The starting design was a 121-residue nanobody (VHH), modelled with all three CDR loops against a cupin type-2 domain-containing protein.

Target sequence: MDIHVSGSRPTRRAPKENFTGTVLQDPINMAPAPARLNASRVSFEPGARTAWHTHPLGQTLYVISGIGRVQAKGGPIREIRPGDVVWIPPNEKHWHGASPSNSMTHIAMQEALDGVYSTWMEHVTDEEYNGKVG

Starting binder sequence: EVQLVESGGGLVQPGGSLRLSCAASGFDDGGVFDIGWVRRAPGKGEELVAYINTFYDHTDYADSVKGRFTISADISKNTAYLQMNSLRVEDTAVYYCAKSKSLGSKEFDHWGQGTLVTVSS

Numbering is sequential along each chain and follows no antibody scheme. Every structure and outcome below reflects a computed view of the interface, not a laboratory measurement.

In CDR2, binder Phe55 and Tyr56 lay across target strands around Pro27, with binder Tyr51 and His58 against target Met30. Binder Asp29 and Val32 in CDR1 and Leu103 in CDR3 gathered around target Arg12, while binder residues 105 to 107 followed the target loop at Gly115 and Val116. Each mutant was built from and compared with the reference, the best design up to that point.

## Mutant 1: position 32

Binding was evaluated for glutamine in place of Val32, which was predicted neither to help nor to hurt, and valine was kept. Both side chains rested against target Arg12, suggesting that this CDR1 position tolerated a neutral polar residue.

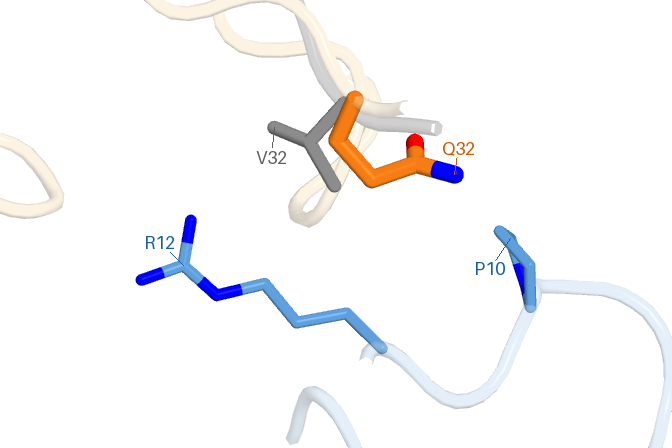
Glutamine (orange) in place of Val32 (gray), with target Pro10 and Arg12 (blue). Dashes in these pictures mark polar contacts in a single prediction; the text goes by what most predictions agree on, which may be fewer bonds.

## Mutant 2: position 28

Compared with the reference, the binder carrying glycine in place of Asp28 showed essentially no change in predicted affinity and was not adopted. This CDR1 aspartate had only grazed target Pro15, so little was apparently lost when glycine made no stable contact.

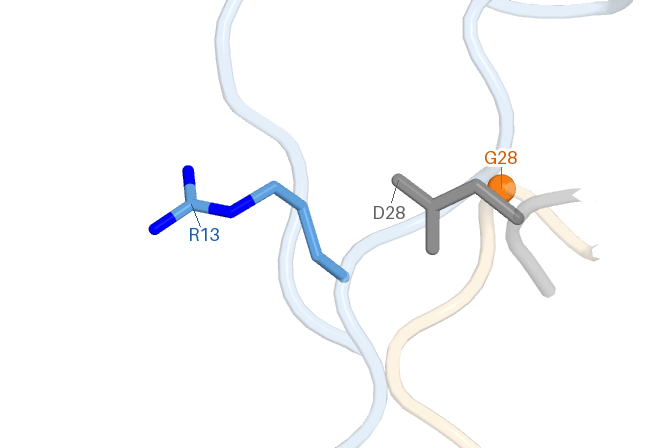
Glycine in place of Asp28, with target Arg13.

## Mutant 3: position 102

Carrying aspartate in place of Ser102, the binder formed a stronger predicted interaction and became the reference. The CDR3 serine had scarcely reached target Ser118 and Trp120, whereas aspartate hydrogen-bonded to both and packed against the tryptophan. A carboxylate is a good hydrogen-bond acceptor, and these gains probably outweighed losses at target Met30, where binder Tyr51 no longer packed and binder His58 no longer bonded to the backbone.

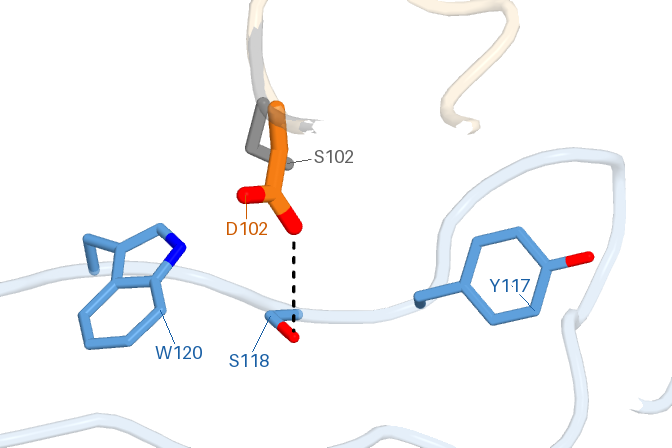
Aspartate in place of Ser102, with target Tyr117, Ser118 and Trp120.

## Mutant 4: position 102

Phenylalanine in place of Asp102 hurt predicted binding, so aspartate stayed. The ring still lay against target Trp120 but could not hydrogen-bond to it or to target Ser118. This site appeared to reward polar bonding more than hydrophobic bulk.

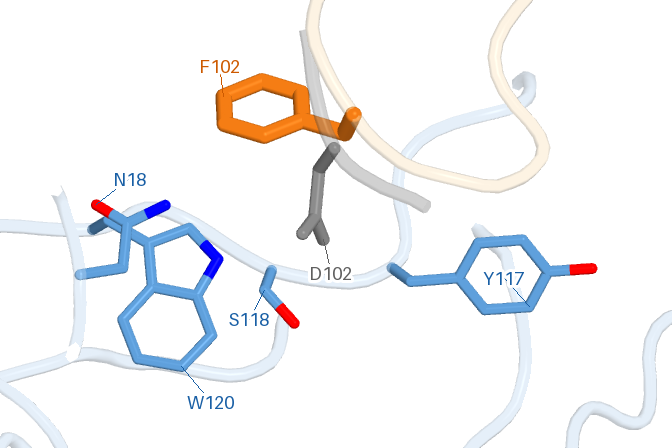
Phenylalanine in place of Asp102, with target Asn18, Tyr117, Ser118 and Trp120.

## Mutant 5: position 56

Relative to the reference, the binder with phenylalanine in place of Tyr56 showed about the same computed affinity, and tyrosine was retained. Phenylalanine kept the backbone hydrogen bond to target Arg9 and the packing against target Pro27, Asn29, Met30 and Asn38. Packing and hydrogen bonding at target Ala39 disappeared, while binder His58 gained contacts with target Met30 and Pro32. The ring seemed to matter more than its hydroxyl.

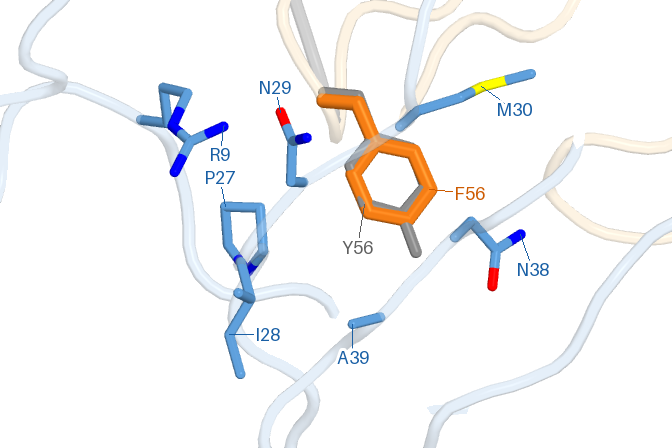
Phenylalanine in place of Tyr56, with target Arg9, Pro27, Met30, Asn38 and Ala39.

## Mutant 6: position 56

With leucine in place of Tyr56, the modelled interaction was far weaker than that of the reference. Of tyrosine's target partners only Met30 remained, and binder Asp102 lost its hydrogen bond to target Trp120. Hydrophobicity alone appeared insufficient, presumably because a branched side chain could not cover the strands as a flat ring did.

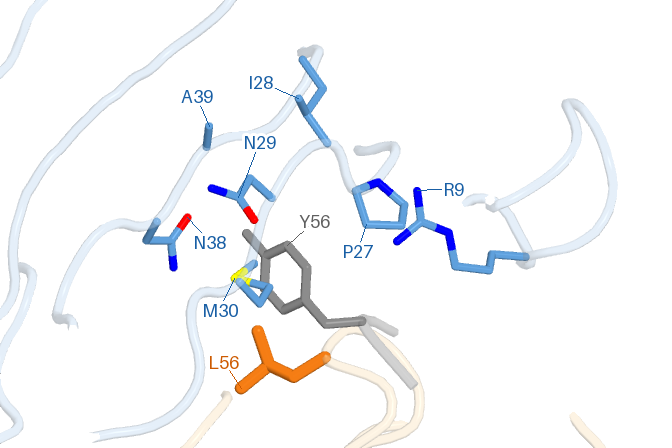
Leucine in place of Tyr56, with target Pro27, Asn29, Met30 and Asn38.

## Mutant 7: position 56

Binding was evaluated for histidine in place of Tyr56, which was predicted to hurt it severely. The mutant could not be placed reliably on the target, so no contacts explained the loss. Histidine's smaller, more polar ring may have been a poor match for target Pro27 and Met30.

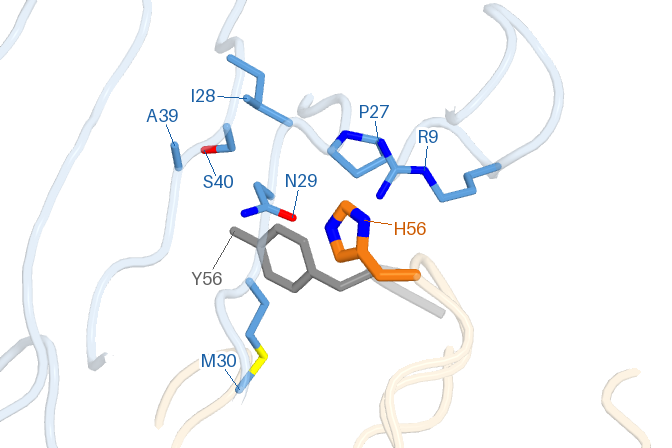
Histidine in place of Tyr56, laid onto the reference pose, with target Pro27, Asn29, Met30 and Ala39.

## Mutant 8: positions 56 and 103

Against the reference, the binder carrying leucine in place of Tyr56 and tyrosine in place of Leu103 showed a large loss of predicted affinity. Its pose was too uncertain to tell whether the new tyrosine preserved Leu103's contact with target Arg12. Leucine at 56 had been very damaging alone, so the effect at 103 remained unresolved.

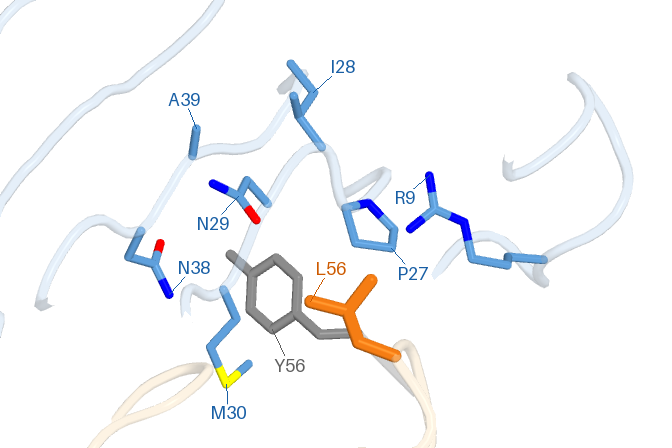
Leucine in place of Tyr56, with target Arg9, Pro27, Met30 and Ala39.

## Mutant 9: position 107

Carrying arginine in place of Glu107, the binder formed a stronger computed interaction and became the reference. Both CDR3 residues packed against target Val116. Elsewhere, binder Val32 gained contact with target Pro10, and binder Tyr51 and Asn53 with target Met30, while binder Asp102 lost some of its hold on target Ser118 and Trp120. The charge reversal may have suited nearby target Asp114, but no salt bridge appeared, and the contacts left the cause unclear.

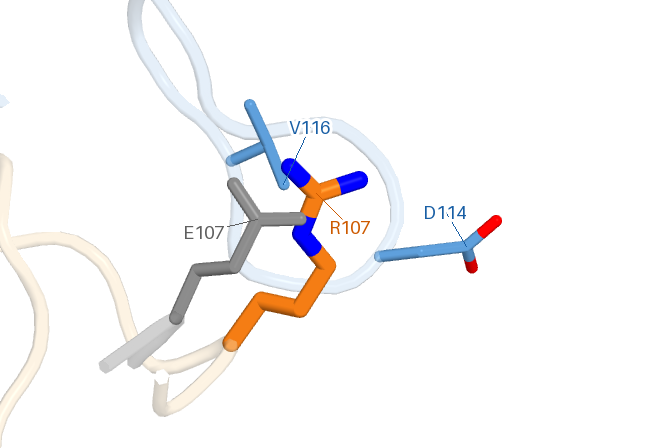
Arginine in place of Glu107, with target Asp114 and Val116.

## Mutant 10: positions 33 and 106

Leucine in place of Phe33 and isoleucine in place of Lys106 together helped predicted binding, and both entered the reference. Position 33 in CDR1 made no stable target contact before or after. In CDR3, isoleucine preserved the backbone-to-backbone hydrogen bond with target Gly115 and added packing there. Binder Asp28 gained a salt bridge to target Arg13 and binder Asp102 packed against target Ser118 and Trp120, although the contacts gained in mutant 9 were lost. Neither mutation was tested alone, so neither could be given the credit.

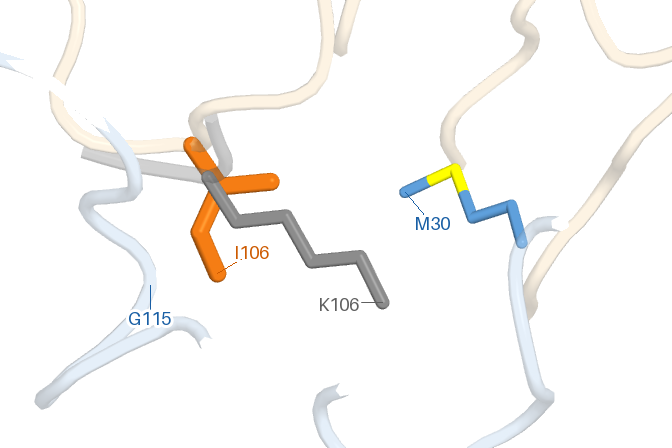
Isoleucine in place of Lys106, with target Met30 and Gly115.

## Mutant 11: positions 56 and 105

Compared with the reference, the binder with leucine in place of Tyr56 and valine in place of Ser105 showed a large drop in modelled affinity. Leucine again reached only target Met30. Valine, lacking a hydroxyl, lost serine's hydrogen bond to the backbone of target Tyr117 and merely brushed target Gly115. The leucine could have accounted for the drop, leaving valine's share unknown.

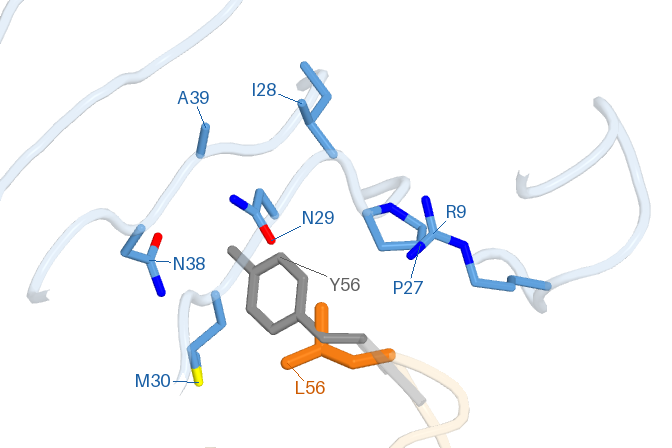
Leucine in place of Tyr56, with target Pro27, Met30, Asn38 and Ala39.

## Mutant 12: position 56

With phenylalanine in place of Tyr56, the binder formed a predicted interaction that roughly matched that of the reference, which was kept. The ring covered the same target residues as tyrosine, although the hydrogen bonds to target Arg9 and Ala39 were absent, as was the backbone bond from binder Asp29 to target Arg12. As in mutant 5, ring packing appeared to be the main contribution.

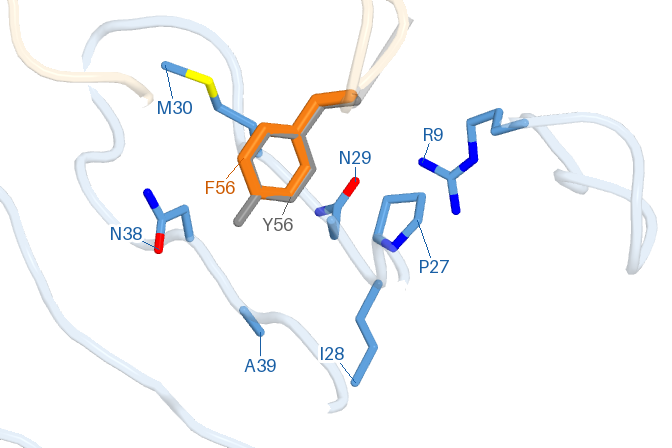
Phenylalanine in place of Tyr56, with target Arg9, Pro27, Asn29, Met30 and Ala39.

## Mutant 13: position 32

Binding was evaluated for glutamate in place of Val32, which was predicted to weaken it. Glutamate lay against target Arg12, as valine had, without forming a salt bridge. Binder Asp28 and Gly30 lost their bonds to target Arg13, and binder Tyr56 its bond to target Arg9, although binder Asp102 gained hydrogen bonds. Since glutamine had been tolerated in the starting design, extra negative charge near binder Asp28 and Asp29 may have unsettled CDR1.

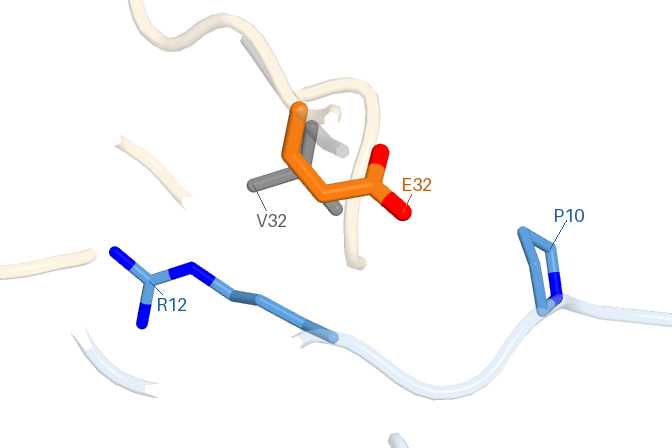
Glutamate in place of Val32, with target Pro10 and Arg12.

## Mutant 14: position 105

Relative to the reference, the binder carrying leucine in place of Ser105 showed a large loss of predicted affinity. Leucine traded the hydrogen bond to the backbone of target Tyr117 for packing against target Gly115 and Val116, and binder Asp102 lost its contacts with target Ser118. A small polar side chain probably allowed CDR3 to sit closely along this loop.

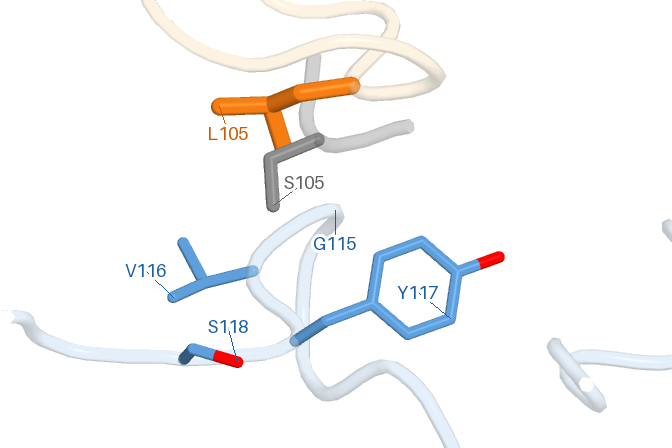
Leucine in place of Ser105, with target Gly115, Val116, Tyr117 and Ser118.

## Mutant 15: position 30

Carrying glutamine in place of Gly30, the binder formed a weaker modelled interaction than the reference did. Glycine had bonded backbone to backbone with target Arg13, whereas glutamine made no lasting contact. Binder Asp28 also lost its salt bridge to that arginine, and binder Asp29 its backbone bond to target Arg12. Glycine may have permitted a CDR1 shape that glutamine disfavored.

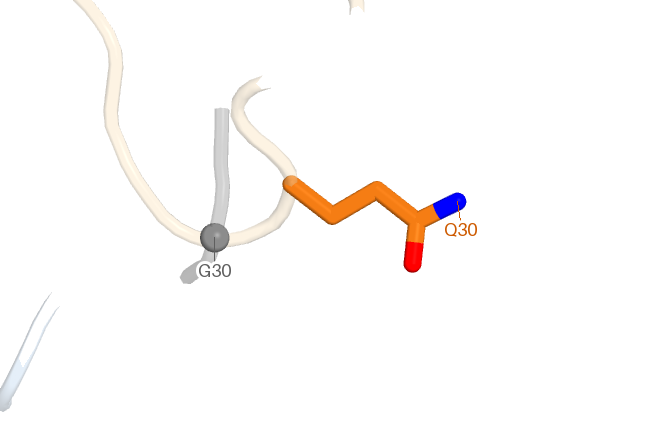
Glutamine in place of Gly30, with the reference binder laid onto the mutant's pose and no target residue near enough to draw.

## Mutant 16: position 104

Leucine in place of Gly104 greatly hurt predicted binding. The CDR3 glycine had lightly touched target Met30, Gly115 and Tyr117. Leucine reached target Asn38, and packing was gained elsewhere at target Pro10 and Met30, but binder residues 28 to 30 lost bonds to target Arg12 and Arg13. Bulk in this confined spot plausibly shifted the binder at the expense of CDR1.

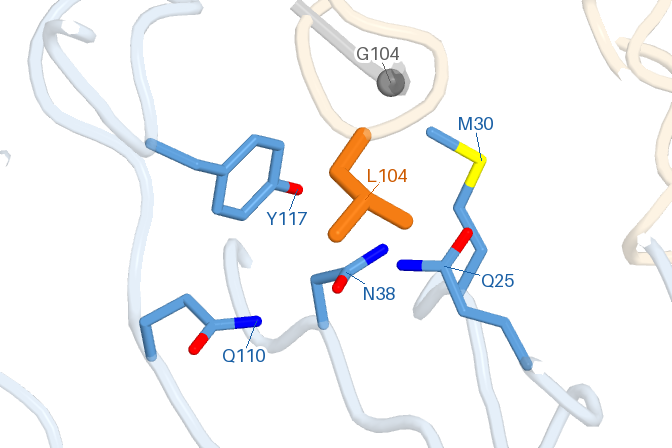
Leucine in place of Gly104, with target Gln25, Met30, Asn38, Gln110 and Tyr117.

## Final design and target preferences

Mutant 10 was the best design overall, with a confidently modelled interface and far better predicted binding than the start. It carried leucine in place of Phe33, aspartate in place of Ser102, isoleucine in place of Lys106 and arginine in place of Glu107.

Final binder sequence: EVQLVESGGGLVQPGGSLRLSCAASGFDDGGVLDIGWVRRAPGKGEELVAYINTFYDHTDYADSVKGRFTISADISKNTAYLQMNSLRVEDTAVYYCAKSKDLGSIRFDHWGQGTLVTVSS

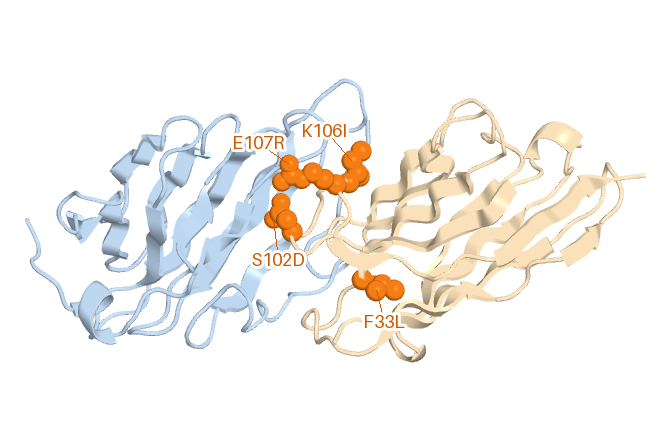
The final complex, with the target in pale blue, the binder in pale orange and side chains differing from the start as orange spheres.

On the target strands, the predictions favored tyrosine or phenylalanine at binder position 56, beside Phe55, which packed broadly but was never varied. Along target residues 115 to 120, they favored a CDR3 with hydrogen-bonding aspartate at 102, glycine at 104, a small polar serine at 105 and arginine at 107. Isoleucine at 106 and leucine at 33 were supported only as a pair. At target Arg12 and Arg13, the preferred CDR1 offered glycine at 30, an uncharged residue at 32 and salt bridges from Asp28 and Asp29, although Asp28 had been dispensable in the starting design.

The predictions argued against leucine or histidine at binder position 56, leucine at 104 or 105 and, less severely, phenylalanine at 102, glutamine at 30 and glutamate at 32.